Substitutions in a minibinder against free methionine-R-sulfoxide reductase

The target is free methionine-R-sulfoxide reductase from Phycisphaerae.

Target sequence: MIKRPYGALIARIGAACSGLNRAADMQVFVDTAWDALHPTGVSWLGFYFGGAEEMTLGPRRDKPACSPIGLHGVCGQAYTSRRPQVVVDVATLGANYVACDPRDRSEVVIPCLESDGACWGVLDLDSHEVGSFNEADIRGLTDALIAAGLTAGSL

Starting binder sequence: DEEAIKELKELAKEYKDEIKAQKKNPGQWVIYHDDEIPNNYALAEKDGKAYVAEIKADGTIVKKEEIEI

Computed backbone of the complex, before any changes:
């Protein structure tokens, strides 16, 4: 089981993000979370804004990064359902997989919600390792997003 | 503008092999470098061609100059 420093991350995010400027807070979030989580096997971490027919890349670390992406993939499923998504192995996804980095093997996606439950986008994390993410990551990432003022929580 | 474009054109040499190897999805941008580049400019690729592109605040991506690779 991969242990990630969510307690420290949440504290740093809470101290660094204002909660008053989404664009600025997203950038602070990705930089802070990248520094904390990349050493634990997270290969990519970034936001996508949700649209009517596709999603558009927001702040992210690192490269490559692809935009737009369709709503049929994991990010789109999180956005449309407003529920977190965990993929143990992307090889099992077939046509529902949107790949930018062919080395990616697992993924977690957290919807970012307004206070009324509307979803404005998602936070997406990838790993080159199968099974890198589970429910502990959903809780830790959601709590970090709440601390940044970037989500109202989960449904 | 011109200084950021010149810088990214020089950096494109470092990404030549990566750009050529990347999977090409029609109509999709792939961003390879935008760190420490002013004016929200990036080294990017769409439909098999490399560009200096500008990433607007709303997330839209606009071609500024094509790069020969």
């Amino acid at each position: 089981m991969i242990k990630r420093p969510y307690g420290a991350l949440i504290a740093r995010i809470g101290a660094a993000c204002s909660g008053l400027n989404r664009a600025a807070d997203m950038q602070v979030f990705v930089d802070t979370a990248w520094d904390a989580l990349h050493p634990t096997g997270v290969s990519w971490l970034g936001f996508y804004f949700g649209g009517a027919e596709e999603m558009t890349l927001g702040p992210r670390r690192d490269k490559p990064a692809c935009s737009p992406i369709g709503l049929h993939g994991v990010c789109g499923q999180a956005y449309t359902s407003r529920r977190p998504q965990v993929v143990v192995d992307v090889a099992t996804l077939g046509a529902n997989y949107v790949a930018c980095d062919p080395r990616d093997r697992s993924e977690v996606v957290i919807p970012c919600l307004e206070s009324d439950g509307a979803c404005w986008g998602v936070l997406d994390l990838d790993s080159h390792e199968v099974g890198s993410f589970n429910e502990a990551d959903i809780r830790g990432l959601t709590d970090a997003l709440i601390a940044a003022g970037l989500t109202a929580g989960s449904l | 503008d011109e200084e950021a474009i010149k810088e990214l054109k020089e950096l494109a040499k470092e990404y030549k092999d990566e750009i050529k190897a990347q999977k090409k999805n029609p109509g999709q941008w792939v961003i390879y470098h935008d760190d420490e580049i002013p004016n929200n400019y990036a080294l990017a690729e769409k439909d098999g061609k490399a560009y200096v592109a500008e990433i607007k605040a709303d997330g839209t991506i606009v071609k500024k100059e094509e790069i020969e690779i």

All structures and binding effects described here are computational predictions, not measurements.

1. Ile31Lys alters the binder's first strand, where Ile31 forms a backbone-to-backbone hydrogen bond with target Ala65. The change is predicted to hurt, and the starting design remains the current lead. The variant has no reliable pose. Lysine favors a strand less than isoleucine does, and its charge may be unwelcome near target Arg60.

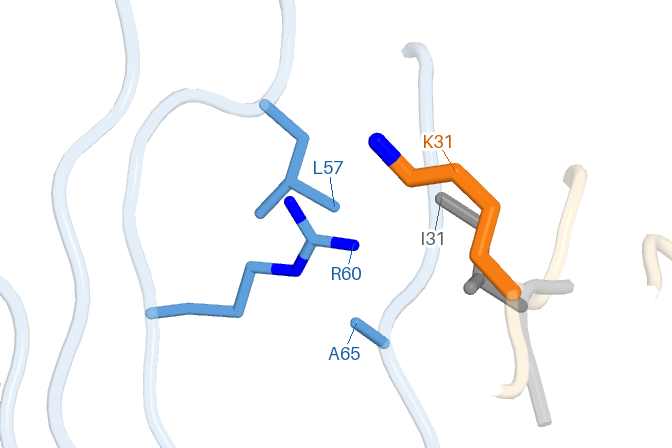
Ile31Lys overlaid on the earlier design's pose, with the old side chain gray, the new one orange, and target Leu57, Arg60 and Ala65 blue. Dashes in these pictures mark polar contacts in a single prediction; some don't hold up in repeat predictions, and the text doesn't count them.

2. Ala57Lys replaces a binder loop residue with no lasting target contact. Summary for Ala57Lys: a neutral change in the prediction, and it is not retained. The lysine also makes no stable contact. Binder Asp34 and Asp35 gain salt bridges to target Lys63, without evident benefit.

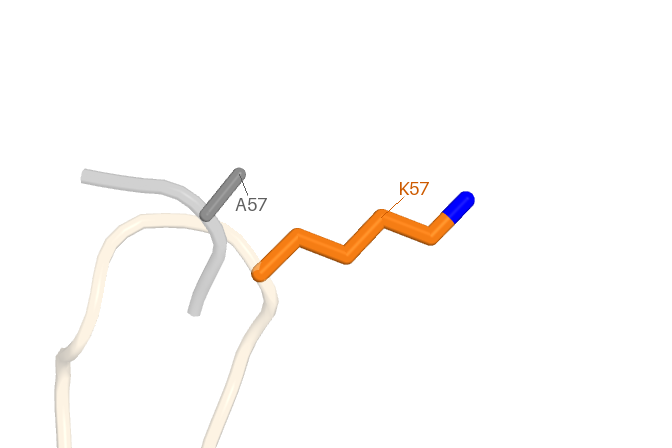
Ala57Lys, with no target residue near enough to draw.

3. Gln22Tyr+Gln28His replaces two binder loop glutamines. Gln22 hydrogen-bonds to the backbone of target Cys100, while Gln28 lies against target Cys66 and bonds to the Pro68 backbone. The pair impairs predicted binding and is dropped. Its placement is uncertain. Rings may be unable to reproduce the flexible amides' hydrogen bonds, though either substitution could be responsible.

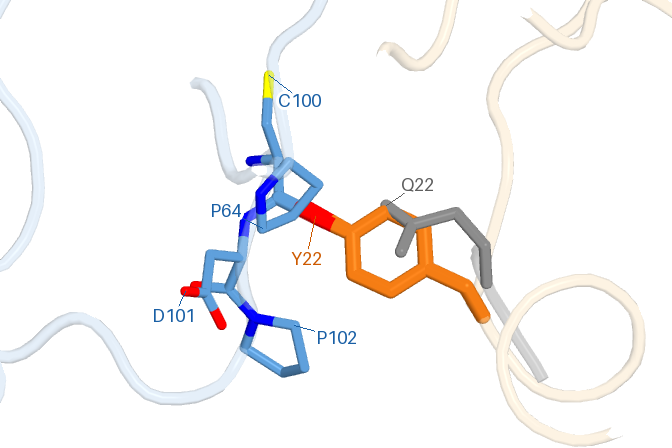
Gln22Tyr with target Pro64, Cys100, Asp101 and Pro102.

4. Asp34Glu lengthens a binder loop residue that forms a salt bridge with target Arg60. The change seems to do nothing to predicted binding, so the lead stands. Glutamate keeps the bridge, suggesting that either length reaches the flexible arginine.

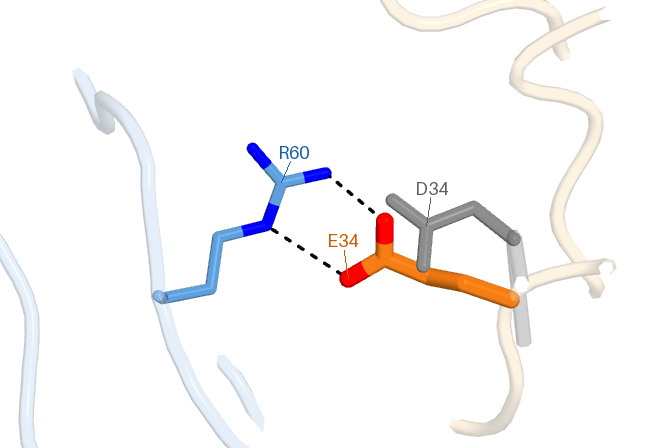
Asp34Glu with target Arg60.

5. Glu18Gln+Gln28Asp neutralizes a residue in the binder's first helix that grazes target Pro64, and shortens the residue contacting target Cys66 and Pro68. Summary for the pair: a predicted setback, not carried forward. No dependable pose emerges. Aspartate cannot donate a hydrogen bond to a backbone carbonyl as glutamine can, but its effect is not separated from that of Glu18Gln.

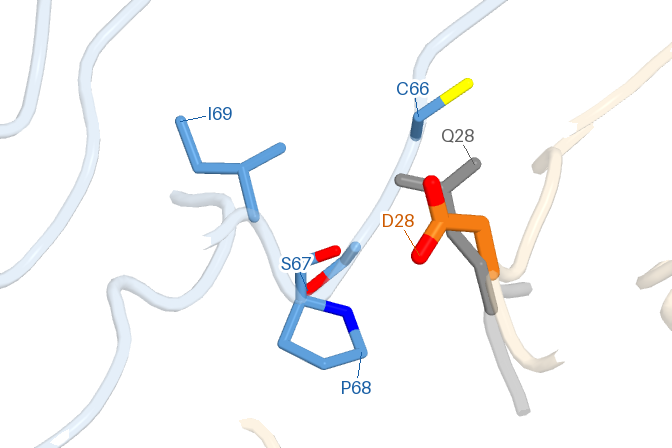
Gln28Asp overlaid on the earlier design's pose, with target Cys66, Ser67, Pro68 and Ile69.

6. Gln28Tyr changes only the glutamine that meets target Cys66 and Pro68. It weakens modelled binding and is set aside. The complex is again poorly defined. Together with the histidine and aspartate variants, this suggests that the site needs glutamine's particular reach and amide group.

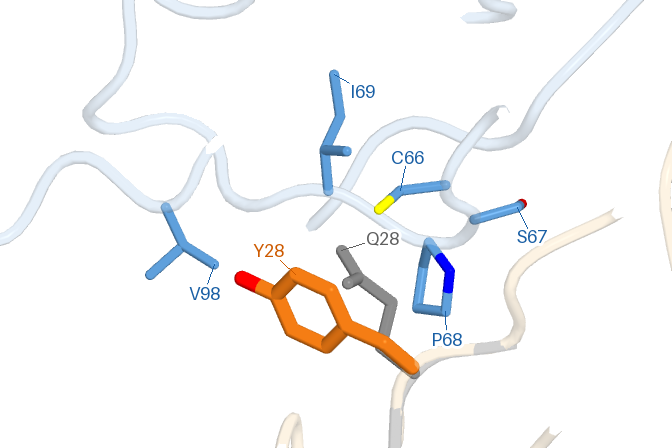
Gln28Tyr with target Cys66, Ser67, Pro68, Ile69 and Val98.

7. Tyr15Trp+Asn25Val enlarges a first-helix aromatic resting on target Lys63 and replaces a loop asparagine with no persistent target contact. The change is predicted to help greatly, and this variant becomes the current lead. Trp15 still rests on Lys63, and Val25 stays off the target. Binder Glu18 gains a salt bridge to Lys63, Gln22 now packs against target Pro64 and Gln28 against target Ser67, while the bridge from binder Asp34 to target Arg60 disappears. The larger ring may cradle the lysine better, or valine may reshape the loop; neither is tested alone.

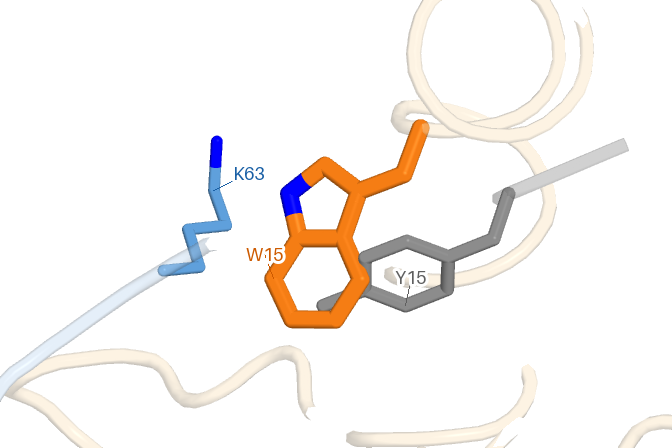
Tyr15Trp with target Lys63.

8. Trp29Lys+Ile31Ser alters the binder strand residues whose backbones pair with target Ser67 and Ala65, respectively. In the current lead, Ile31 also packs against target Leu57. Summary for the pair: a large predicted setback, and it is discarded. The binder cannot be placed with confidence. Although the hydrogen bonds use backbone atoms, large hydrophobic side chains probably hold the strand in shape to make them.

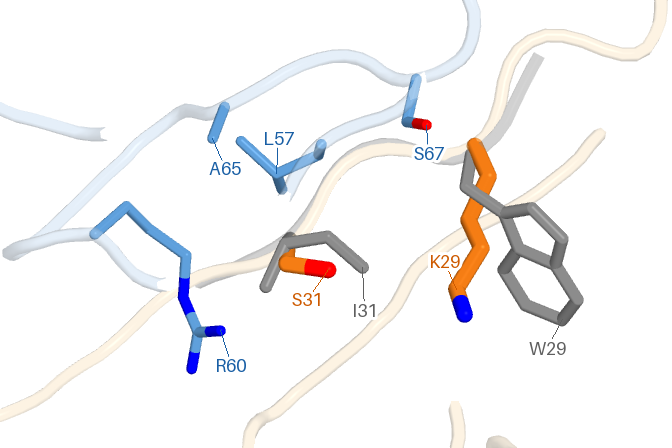
Trp29Lys+Ile31Ser overlaid on the earlier design's pose, with target Leu57, Arg60, Ala65 and Ser67.

9. Ile31Met puts an unbranched hydrophobic residue at the position contacting target Leu57 and Ala65. It sharply impairs predicted binding, leaving the lead unchanged. Met31 keeps both interactions, but binder His33 loses its backbone hydrogen bond with target Asp62. Methionine may disturb the adjoining loop as it stands in this design.

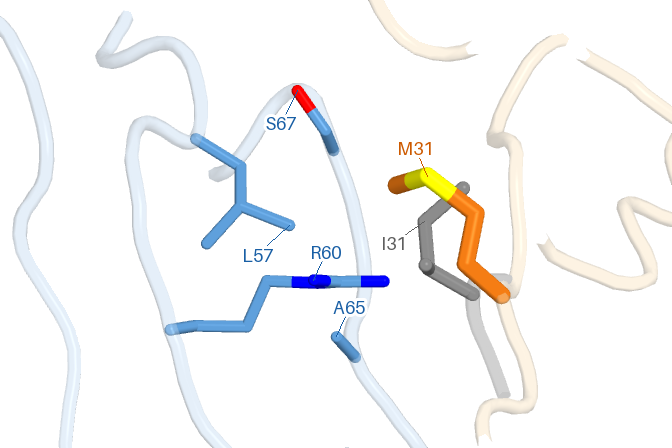
Ile31Met with target Leu57, Arg60, Ala65 and Ser67.

10. Asp58Thr removes a charge from a binder loop residue that only brushes target Phe49. The change seems to do nothing in the model and is not kept. Threonine makes the same glancing contact, so the position is probably peripheral.

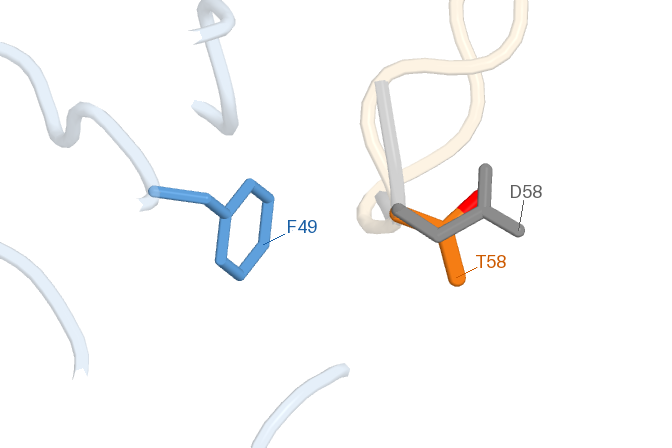
Asp58Thr with target Phe49.

11. Ile31Met+His33Gln combines the methionine with a substitution in the following loop, where His33 packs against target Asp62 and pairs with its backbone. Summary for the pair: a predicted improvement, and it becomes the current lead. Met31 retains the contacts with target Leu57 and Ala65. Gln33 hydrogen-bonds to target Arg60, including its backbone, and lies against Arg61 and Asp62. Comparison with variant 9 shows that Gln33 more than offsets the cost of methionine, perhaps by anchoring the loop differently. Gln33 alongside Ile31 is untested.

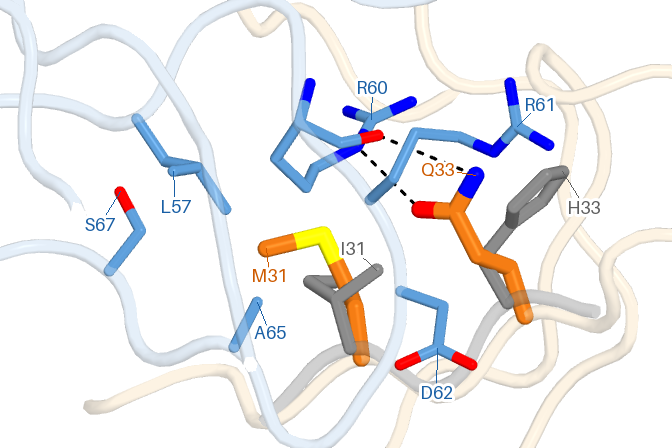
Ile31Met+His33Gln with target Leu57, Arg60, Arg61, Asp62, Ala65 and Ser67.

12. Asp35Thr replaces a binder loop residue that hydrogen-bonds to target Trp34 and forms a salt bridge with target Arg61, but sits near the like charge of target Asp62. It improves predicted binding and is adopted as the current lead. Thr35 keeps the bond to Trp34 and adds packing against it. Backbone hydrogen bonds form from binder Gln33 to Asp62 and from binder Asp34 to Arg61, and Glu18 packs against target Lys63. Relieved repulsion and a closer fit probably outweigh the lost salt bridge.

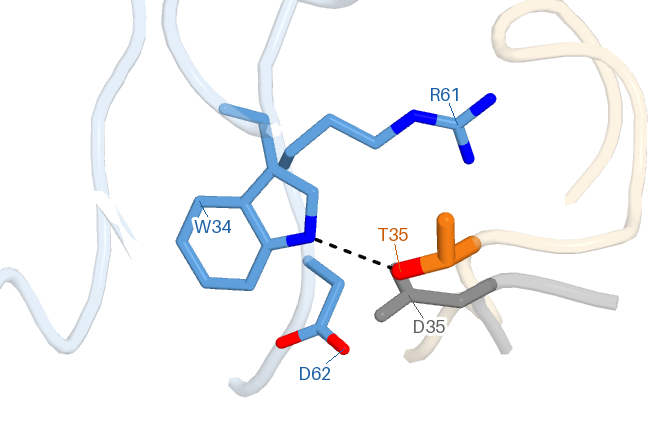
Asp35Thr with target Trp34, Arg61 and Asp62.

13. Gln33Pro+Asp58Thr alters the residue that now lies against target Arg60 and Asp62 and pairs with the Asp62 backbone, along with the residue skimming target Phe49. The change is predicted to hurt badly and is not retained. No reliable pose is found. Asp58Thr was neutral in an earlier lead, so proline, which restricts the backbone and lacks an amide hydrogen, is the likelier cause.

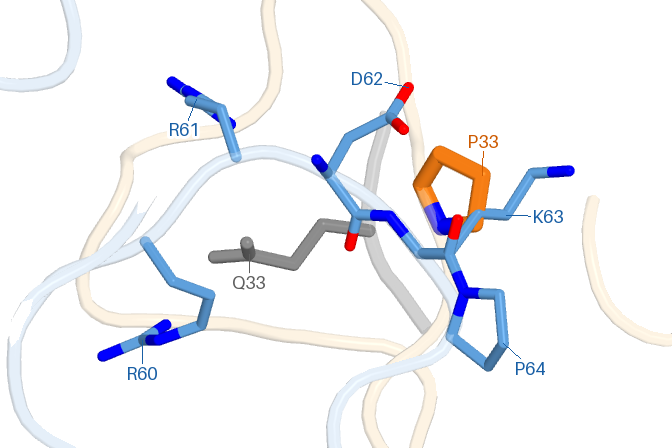
Gln33Pro overlaid on the earlier design's pose, with target Arg60, Arg61, Asp62, Lys63 and Pro64.

14. Gln33Ile+Ile37Gln changes the same glutamine and a loop isoleucine whose backbone hydrogen-bonds to target Arg61. Summary for the pair: a large predicted setback, so the lead stands. Neither new residue holds a target contact. Binder Met31 gains packing against target Ala65, but Glu18 lets go of target Lys63 and Gln22 of target Pro64. Either substitution may reshape the loop and shift the whole binder.

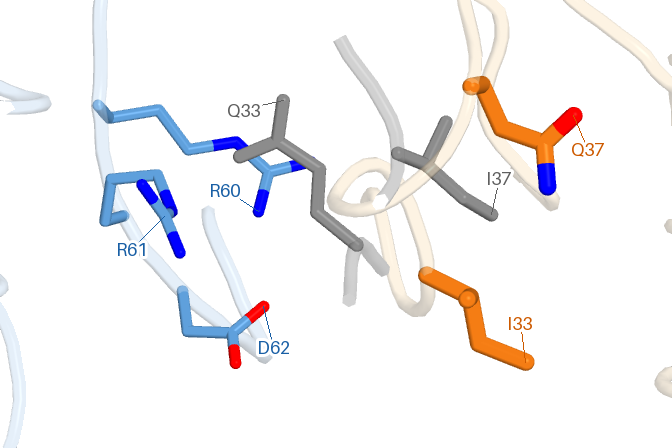
Gln33Ile+Ile37Gln with target Arg60, Arg61 and Asp62.

15. Trp29Tyr+Tyr32Phe exchanges aromatics in the binder's first strand, where Trp29 pairs with the backbone of target Ser67 and Tyr32 lies against target Lys63 and Pro64. The pair impairs computed binding and is dropped. Both positions keep their contacts, and only the packing of binder Glu18 against Lys63 is lost. The contacts do not clearly explain the decline.

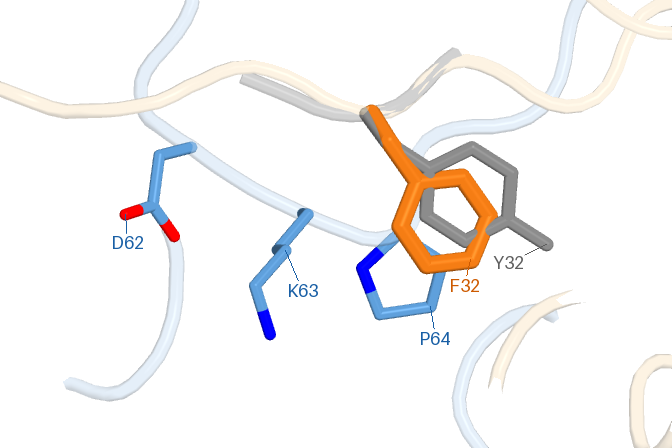
Tyr32Phe with target Asp62, Lys63 and Pro64.

16. Met31Ile+Gln33Arg restores isoleucine beside target Leu57 and Ala65 and replaces the glutamine contacting target Arg60 and Asp62. The change is predicted to hurt considerably and is not kept. Ile31 retains the strand contacts and adds packing against Ala65, but Arg33 gives up the glutamine's contacts and sits against the like-charged target Arg61. Binder Thr35 gains hydrogen bonds to Arg61 and Asp62 while losing its packing against target Trp34. The backbone bond from binder Asp34 to Arg61 and the packing of Glu18 against target Lys63 also go. Charge repulsion is a plausible cause, although the substitutions are not separated.

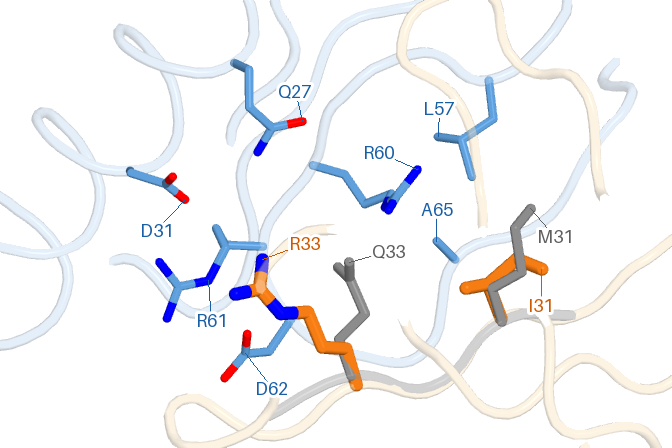
Met31Ile+Gln33Arg with target Gln27, Asp31, Leu57, Arg60, Arg61, Asp62 and Ala65.

The best design is variant 12, carrying Tyr15Trp+Asn25Val+Ile31Met+His33Gln+Asp35Thr. It is predicted to bind far better than the starting design, with a confidently modelled interface.

Final binder sequence: DEEAIKELKELAKEWKDEIKAQKKVPGQWVMYQDTEIPNNYALAEKDGKAYVAEIKADGTIVKKEEIEI

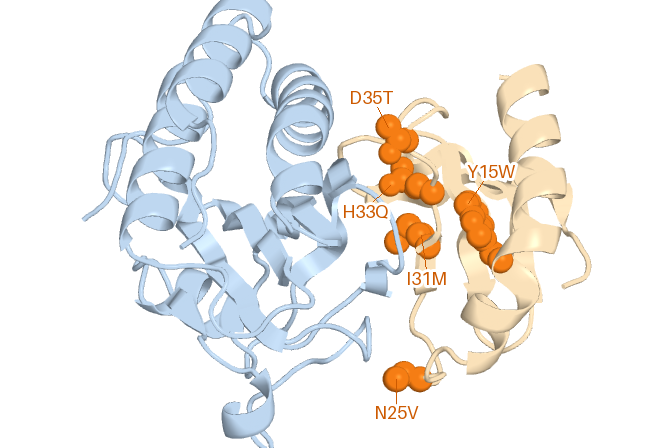
The final complex, with the target pale blue, the binder pale orange, and side chains that differ from the start as orange spheres.

The predictions favor a binder strand that pairs with target Ala65 and Ser67, with Trp29, Val30 against target Cys66, and a hydrophobic residue at 31 against target Leu57. Methionine is favored there only together with Gln33. Binder Trp15, introduced with Val25, joins Tyr32 and Glu18 around target Lys63, and the glutamate also bridges to target Arg103. Glutamines at 22 and 28 reach the backbones of target Cys100 and Pro68.

Along target Arg60 to Asp62, the models prefer neutral polar side chains, Gln33 and Thr35, with backbone hydrogen bonds from binder residues 33, 34 and 37. Binder Asn39 extends the interface to target Gln27 and Asp31, while positions 57 and 58 appear tolerant in the substitutions tried. The predictions disfavor replacing Gln28, putting lysine or serine at 31, and placing like charges beside target Arg61 or Asp62. Variants with proline, isoleucine or arginine at 33, or with Trp29 replaced, also fare worse, though each carries a second substitution.